# Fitting a nanobody to UPF0235 protein GX648_06580

The surface this nanobody covers spans two helices and neighboring loops of UPF0235 protein GX648_06580, from the TACK group. It offers charged side chains and exposed backbone. No binder here has been made or assayed; structures and binding effects alike are predictions.

Target: MKINETKDGTTISIFVKPNSPKFKIEYDHEDIIVHSTEEPVKGKVNKEIIKEVGKLLGSKVEIISGLTSKQKVLLIINADKTDVEHTLKRAV

Starting binder: QVQLVESGGALVQPGGSLRLSCAASGFTISNAQVRWYRQAPGKEREWVAGMSSSGKYTSYEDSVKGRFTISRDDARNTVYLQMNSLKPEDTAVYYCNVIKNGDYWGQGTQVTVSS

In silico complex, binder last:
Amino acid sequence: MKINETKDGTTISIFVKPNSPKFKIEYDHEDIIVHSTEEPVKGKVNKEIIKEVGKLLGSKVEIISGLTSKQKVLLIINADKTDVEHTLKRAV
Amino acid sequence: QVQLVESGGALVQPGGSLRLSCAASGFTISNAQVRWYRQAPGKEREWVAGMSSSGKYTSYEDSVKGRFTISRDDARNTVYLQMNSLKPEDTAVYYCNVIKNGDYWGQGTQVTVSS
Repeated sequence: MKINETKDGTTISIFVKPNSPKFKIEYDHEDIIVHSTEEPVKGKVNKEIIKEVGKLLGSKVEIISGLTSKQKVLLIINADKTDVEHTLKRAV
Repeated sequence: QVQLVESGGALVQPGGSLRLSCAASGFTISNAQVRWYRQAPGKEREWVAGMSSSGKYTSYEDSVKGRFTISRDDARNTVYLQMNSLKPEDTAVYYCNVIKNGDYWGQGTQVTVSS
């Protein structure tokens, strides 16, 4: 389960690919793939993810798991699960 | 036929207030996700505030939290952004975004905060 409802909003489990030419989010066989334009150093990838995912989903975003890992869990604060699913499906 | 029209943008002094409106036509905003974005000259468009499709949740970008309030009036088919304690950094074109079956955007309204 890649998208889960919680008391504080909605979590999404993502896999990060750094050093991409453009930021984008895609589904790849049930996986949520986030392509970051940043190098995976000094938290640059994490900062881009928080900013761009927050912009896409219209919500505040925190990384709650995987700060130093390509596999991460994001909390989308005060967001309905159905809204998150809907937006991510349209982004692909 | 579907249209979102923002209004209420103006020139205002620092510390002042404005209320932006976003009137929808051609569809109803009931059960739609609604958001405000802004874009300053030379910068990327950024998210400002959002309200979930249920209307249960609102969220704000950190720099506007406590100063801006998103709301909606389904009977008037209109989304609002109340902006208080305005700062020069809030100067931007403000865009309404409404997501239901489609992803709809207005043309924007200019807010300028300057003495």

Numbering runs sequentially along each chain, without an antibody scheme. Each step modifies the reference, the best design so far. Replacements come in pairs, so neither can be judged alone.

## The CDR2 and CDR3 edges

Q: How does predicted binding shift, if at all, with Y to L at position 57 and K to D at position 100?

A: It shifts upward, and this variant becomes the reference. In CDR2, Y57 lies against target N78, A79 and D80; the smaller leucine touches only N78, while binder T58 gains a backbone hydrogen bond to that residue. In CDR3, K100 grazes target H86, whereas D100 makes a backbone hydrogen bond to it. An acid may also suit the nearby target R90.

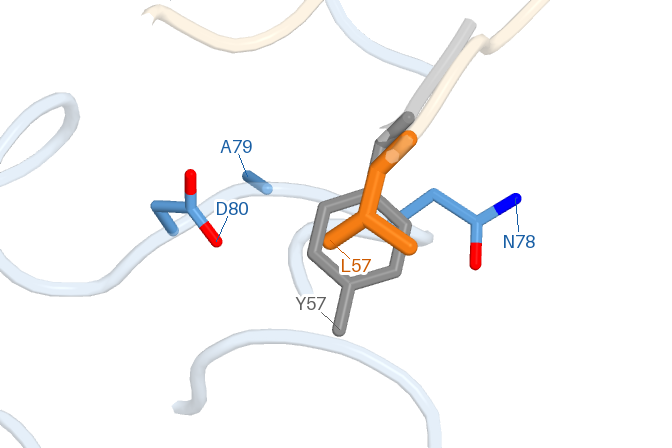
Y to L at position 57 beside target N78, A79 and D80, with the old side chain gray, the new orange and target residues blue. Each close-up shows one of several predicted models, with close polar atoms joined by dashes; some don't hold up in repeat predictions, and the text doesn't count them.

Q: Is predicted binding preserved with S to A at position 59 and D to A at position 103?

A: No, it falls sharply, with no reliable pose. Binder S59 in CDR2 hydrogen-bonds to the backbone of target K60, and D103 in CDR3 brushes target R90. The alanines remove a hydroxyl and a charge, either of which may matter.

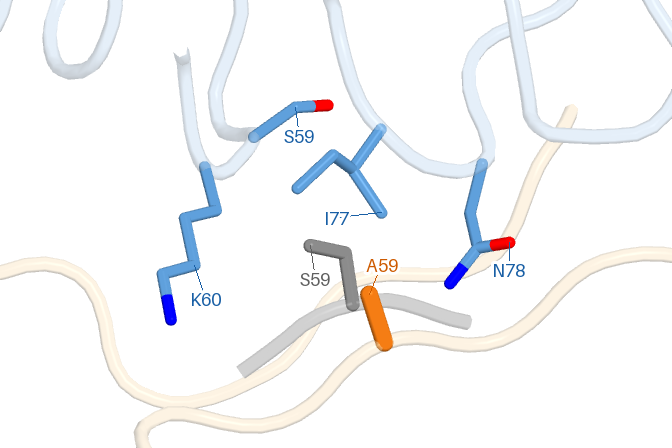
S to A at position 59 near target S59 and K60.

## The central backbone patch and its flanks

Q: Is predicted binding worse or better with R to E at position 35 and G to D at position 102?

A: Much worse, and the pose is uncertain. R35 in CDR1 hydrogen-bonds to target T87 and the backbone of target L56 and L57. Glutamate cannot donate such bonds, a likely cost. G102 in CDR3 only skims target R90.

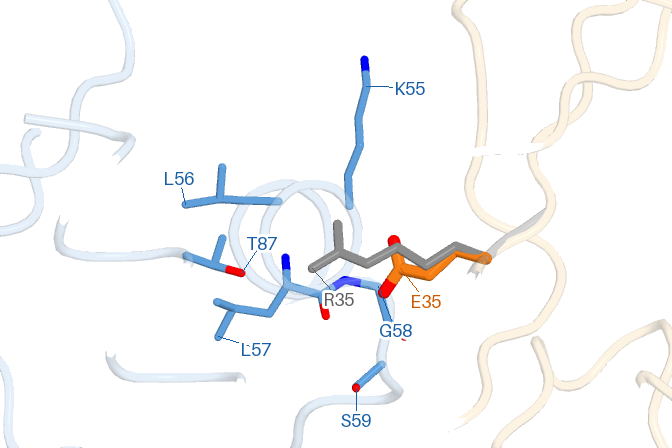
R to E at position 35, overlaid on the reference pose, near target L56, L57 and T87.

Q: Which way does predicted binding move with L to W at position 57 and G to T at position 102?

A: Downward. Tryptophan extends the contact from target N78 to G9, A79 and D80, and binder S54 gains a backbone bond to D80. T102 loses glycine's faint touch on target R90. The added contacts do not explain the decline.

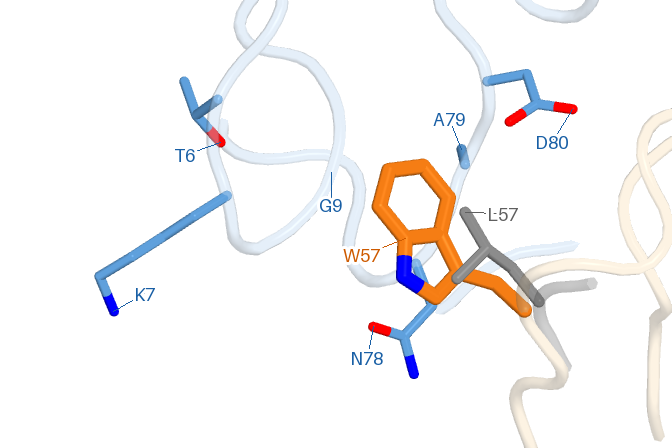
L to W at position 57 near target G9, N78, A79 and D80.

Q: Does predicted binding hold with L to Y at position 57 and I to W at position 99?

A: No, it drops steeply, leaving no trustworthy pose. I99 in CDR3 lightly touches target H86 and T87. Since the starting binder docks with tyrosine at 57, suspicion falls more on the bulky tryptophan.

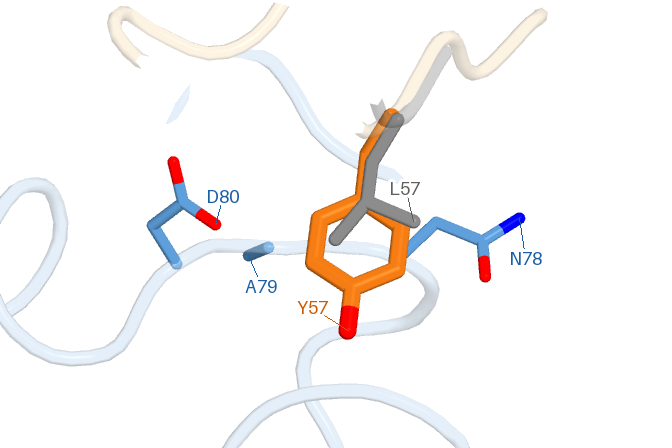
L to Y at position 57 near target N78, A79 and D80.

Q: Do L to I at position 57 and G to Q at position 102 help or hurt predicted binding?

A: They hurt badly, and no dependable pose emerges. Isoleucine branches closer to the backbone, which may disturb leucine's fit against target N78. Glutamine may instead restrict CDR3 near target R90.

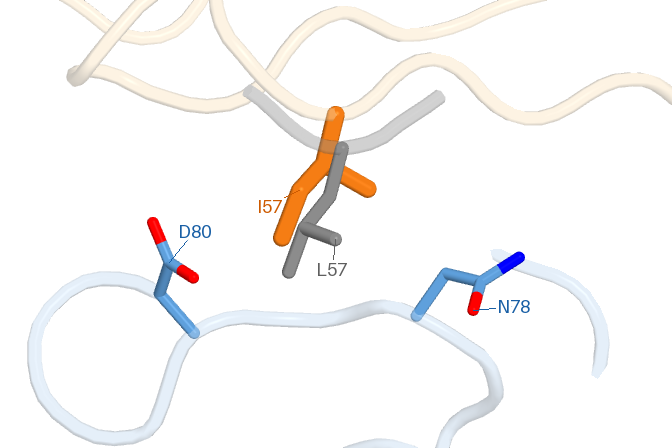
L to I at position 57 near target N78 and D80.

Q: How does predicted binding respond to Q to W at position 33 and I to R at position 99?

A: It falls a long way, without a settled pose. Q33 in CDR1 hydrogen-bonds to the backbone of target L57 and rests on D83. Tryptophan may crowd that spot, while arginine brings length and charge beside target H86 and T87.

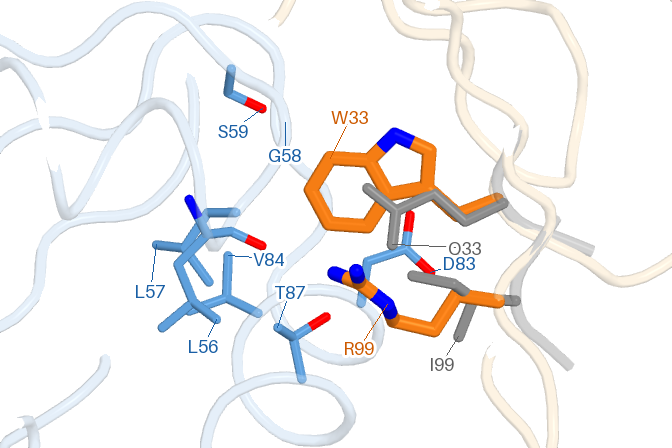
Q to W at position 33 and I to R at position 99, overlaid on the reference pose, near target L57, D83 and T87.

Q: Is predicted binding retained with Q to N at position 33 and G to W at position 102?

A: No, it is greatly reduced, and the placement is unclear. Asparagine keeps the amide but may be too short to reach the backbone of target L57. Tryptophan adds considerable bulk near target R90.

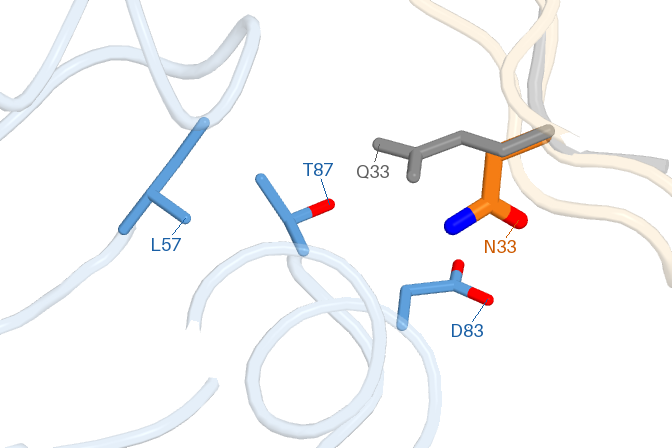
Q to N at position 33, overlaid on the reference pose, near target L57 and D83.

Q: Is predicted binding weaker or stronger with D to N at position 100 and G to R at position 102?

A: Neither; it is about the same, and the reference stays. N100 keeps the backbone bond to target H86, and R102 grazes target R90 as glycine does. Evidently neither an acid at 100 nor glycine at 102 is indispensable.

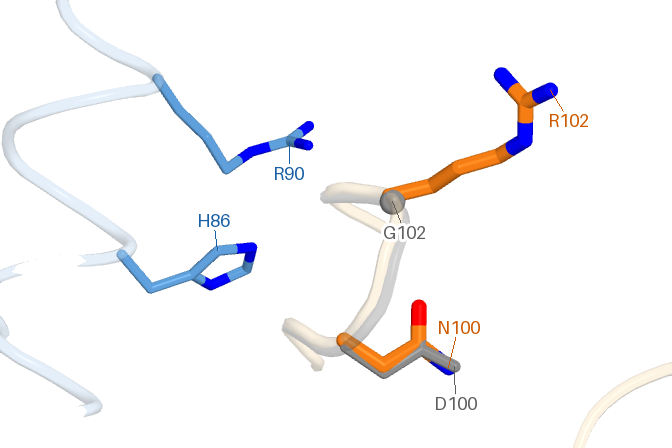
D to N at position 100 and G to R at position 102 near target H86 and R90.

Q: Where does predicted binding go with R to K at position 35 and L to A at position 57?

A: Far down, with no credible pose. Lysine keeps the charge but lacks arginine's forked set of donors for target L56, L57 and T87. Alanine also trims away most of the side chain touching target N78.

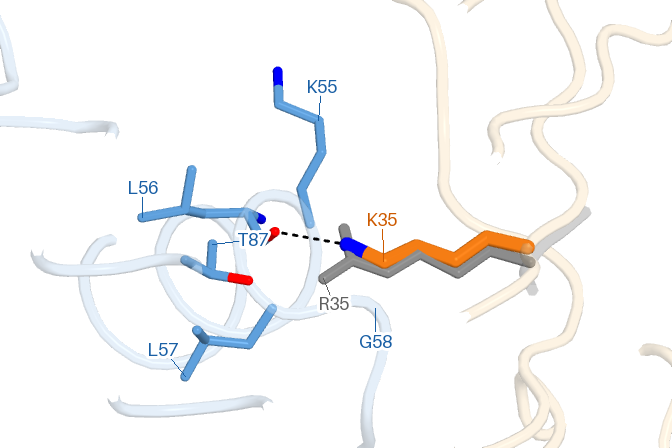
R to K at position 35 near target L56, L57 and T87.

## Around target D80 and the adjoining helix

Q: Is predicted binding maintained with L to Y at position 57 and N to S at position 101?

A: No, it is reduced. Tyrosine reaches target D80 as well as N78, and binder S54 gains a backbone bond to D80. However, S101 in CDR3 merely brushes target H86, losing asparagine's backbone bond to R90. Framework R45 also loses its backbone bond to target K55, suggesting a subtly shifted binder.

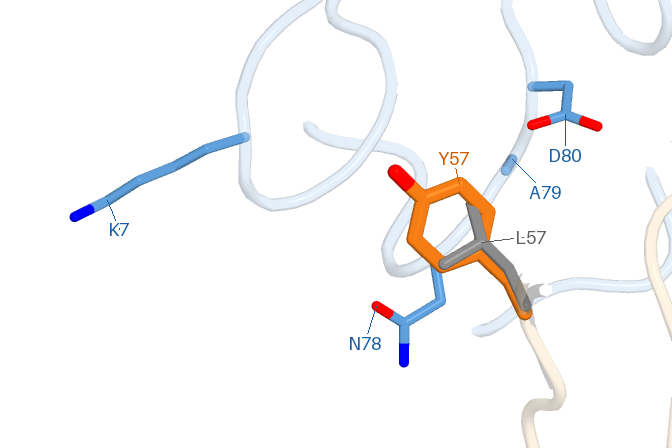
L to Y at position 57 near target N78 and D80.

Q: Is predicted binding worse or better with S to T at position 52 and N to E at position 101?

A: Much worse. In CDR2, serine's hydrogen bond to target D80 becomes simple packing, perhaps because threonine's methyl group turns the hydroxyl away. E101 keeps the backbone bond to target R90. These modest changes hardly explain so large a drop.

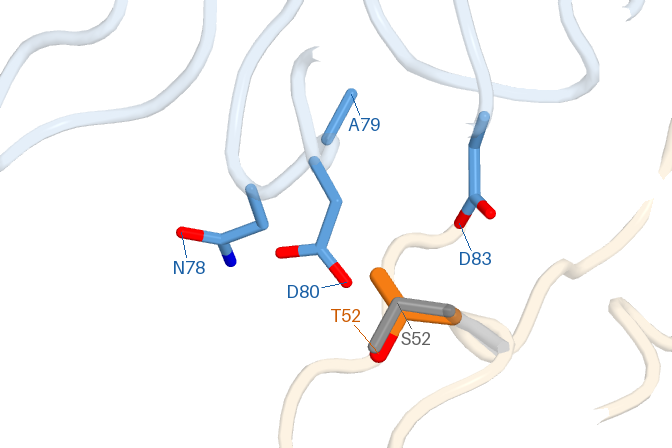
S to T at position 52 near target D80 and D83.

Q: How does predicted binding shift with R to K at position 35 and S to T at position 52?

A: Steeply downward, with the pose unresolved. Both replacements look conservative, yet both alter hydrogen-bond geometry: one at target L56, L57 and T87, the other at target D80.

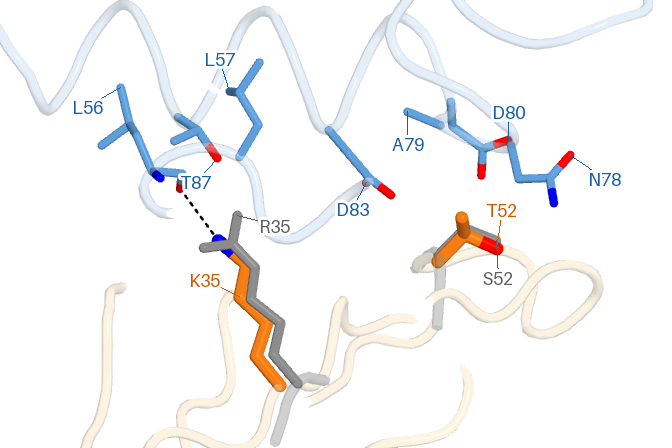
R to K at position 35 and S to T at position 52 near target L56, L57, D80 and T87.

Q: Is predicted binding preserved with S to D at position 54 and I to R at position 99?

A: No, it is far lower. In CDR2, a hydrogen bond to target D80 gives way to two neighboring acids, which probably repel. R99 goes beyond isoleucine's light contact, bonding to the backbone of target L56 and packing on T87. It may compete with binder R35, which loses its T87 bond and its packing on target L57. Binder R45 loses its bond to target K55 too.

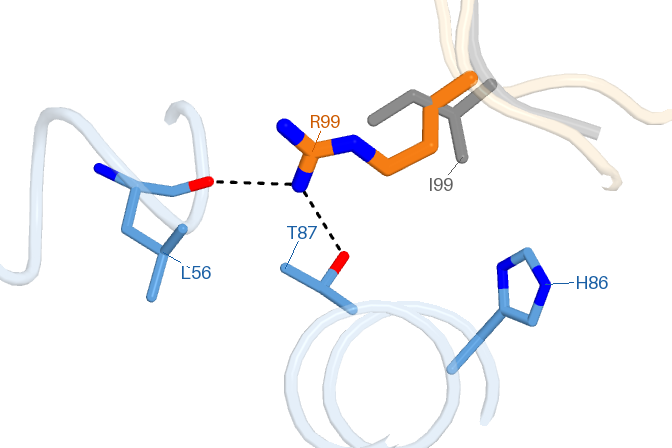
I to R at position 99 near target L56, H86 and T87.

Q: Do G to I at position 50 and S to N at position 54 lower or raise predicted binding?

A: They lower it greatly, and no convincing pose remains. G50 in CDR2 just touches target G58, so isoleucine may lack room. Asparagine may also fail to reproduce serine's bond to target D80.

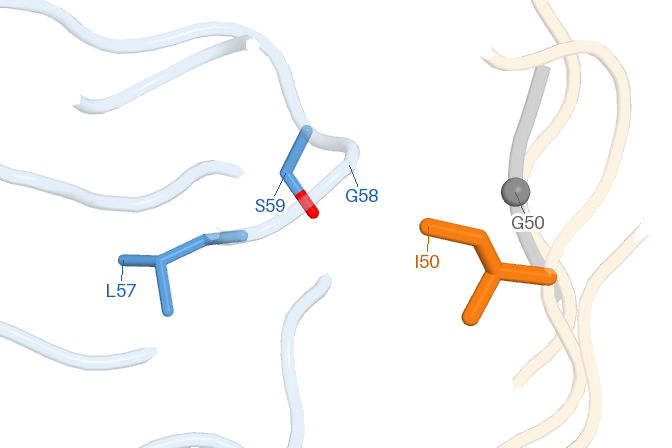
G to I at position 50 near target L57, G58 and S59.

Q: What happens to predicted binding with R to I at position 35 and N to S at position 101?

A: It plunges, without a reliable pose. Isoleucine's side chain cannot hydrogen-bond to target L56, L57 or T87. Serine displaces the asparagine beside target R90, but an earlier S101 variant still docks, making arginine's loss the likelier problem.

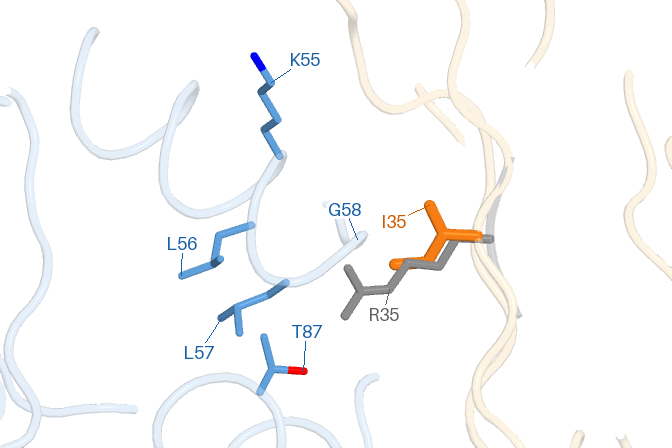
R to I at position 35, overlaid on the reference pose, near target L56, L57 and T87.

Q: Is predicted binding preserved with D to E at position 100 and N to F at position 101?

A: Preserved and improved, making this the reference. The longer E100 packs on target H86 instead of bonding to it, and takes over the backbone bond to target R90 from position 101. F101 has no persistent target contact, so its contribution is unclear.

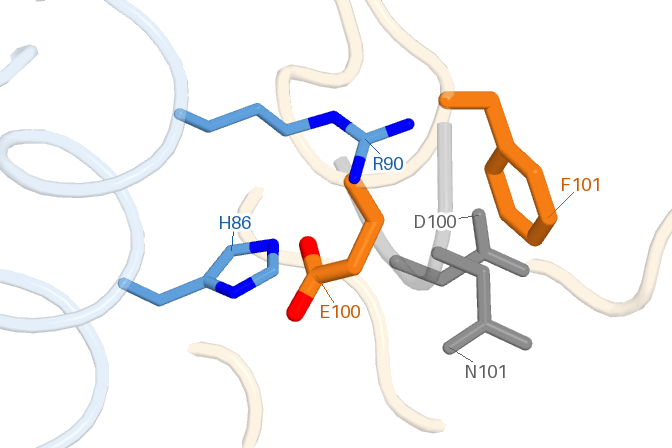
D to E at position 100 and N to F at position 101 near target H86 and R90.

## What the surface asks for

The best design carries L57, E100 and F101. Its predicted binding is far better than the starting binder's, with moderate confidence in the interface.

Final binder: QVQLVESGGALVQPGGSLRLSCAASGFTISNAQVRWYRQAPGKEREWVAGMSSSGKLTSYEDSVKGRFTISRDDARNTVYLQMNSLKPEDTAVYYCNVIEFGDYWGQGTQVTVSS

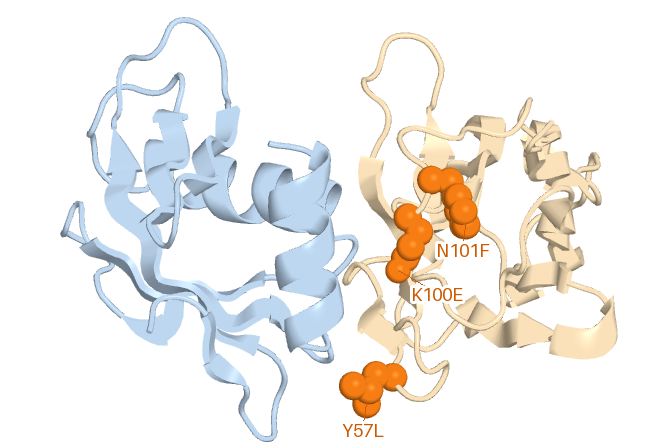
The final complex, target pale blue and binder pale orange, with side chains differing from the start as orange spheres.

The predictions favor hydrogen bonding to the target's exposed backbone from K55 to K60, through binder Q33, R35, Y37, R45, W47 and S59. Arginine at 35 has the most consistent support, since every variant lacking it fares far worse. Binder E44 and D62 pair with target K55 and K60, and binder S53 bonds to target D83, though these positions are never varied.

At the edges, the predictions favor binder L57 against target N78, I99 against target T87, and E100 against target H86 and R90, accompanied by F101. Serines at binder 52 and 54 look safest, although their bonds to target D80 do not persist in the final model. With the caution that every replacement has a partner, the predictions argue against an acid facing target D80, added bulk at binder 33, 50 or 99, and assuming that more contact means a better fit.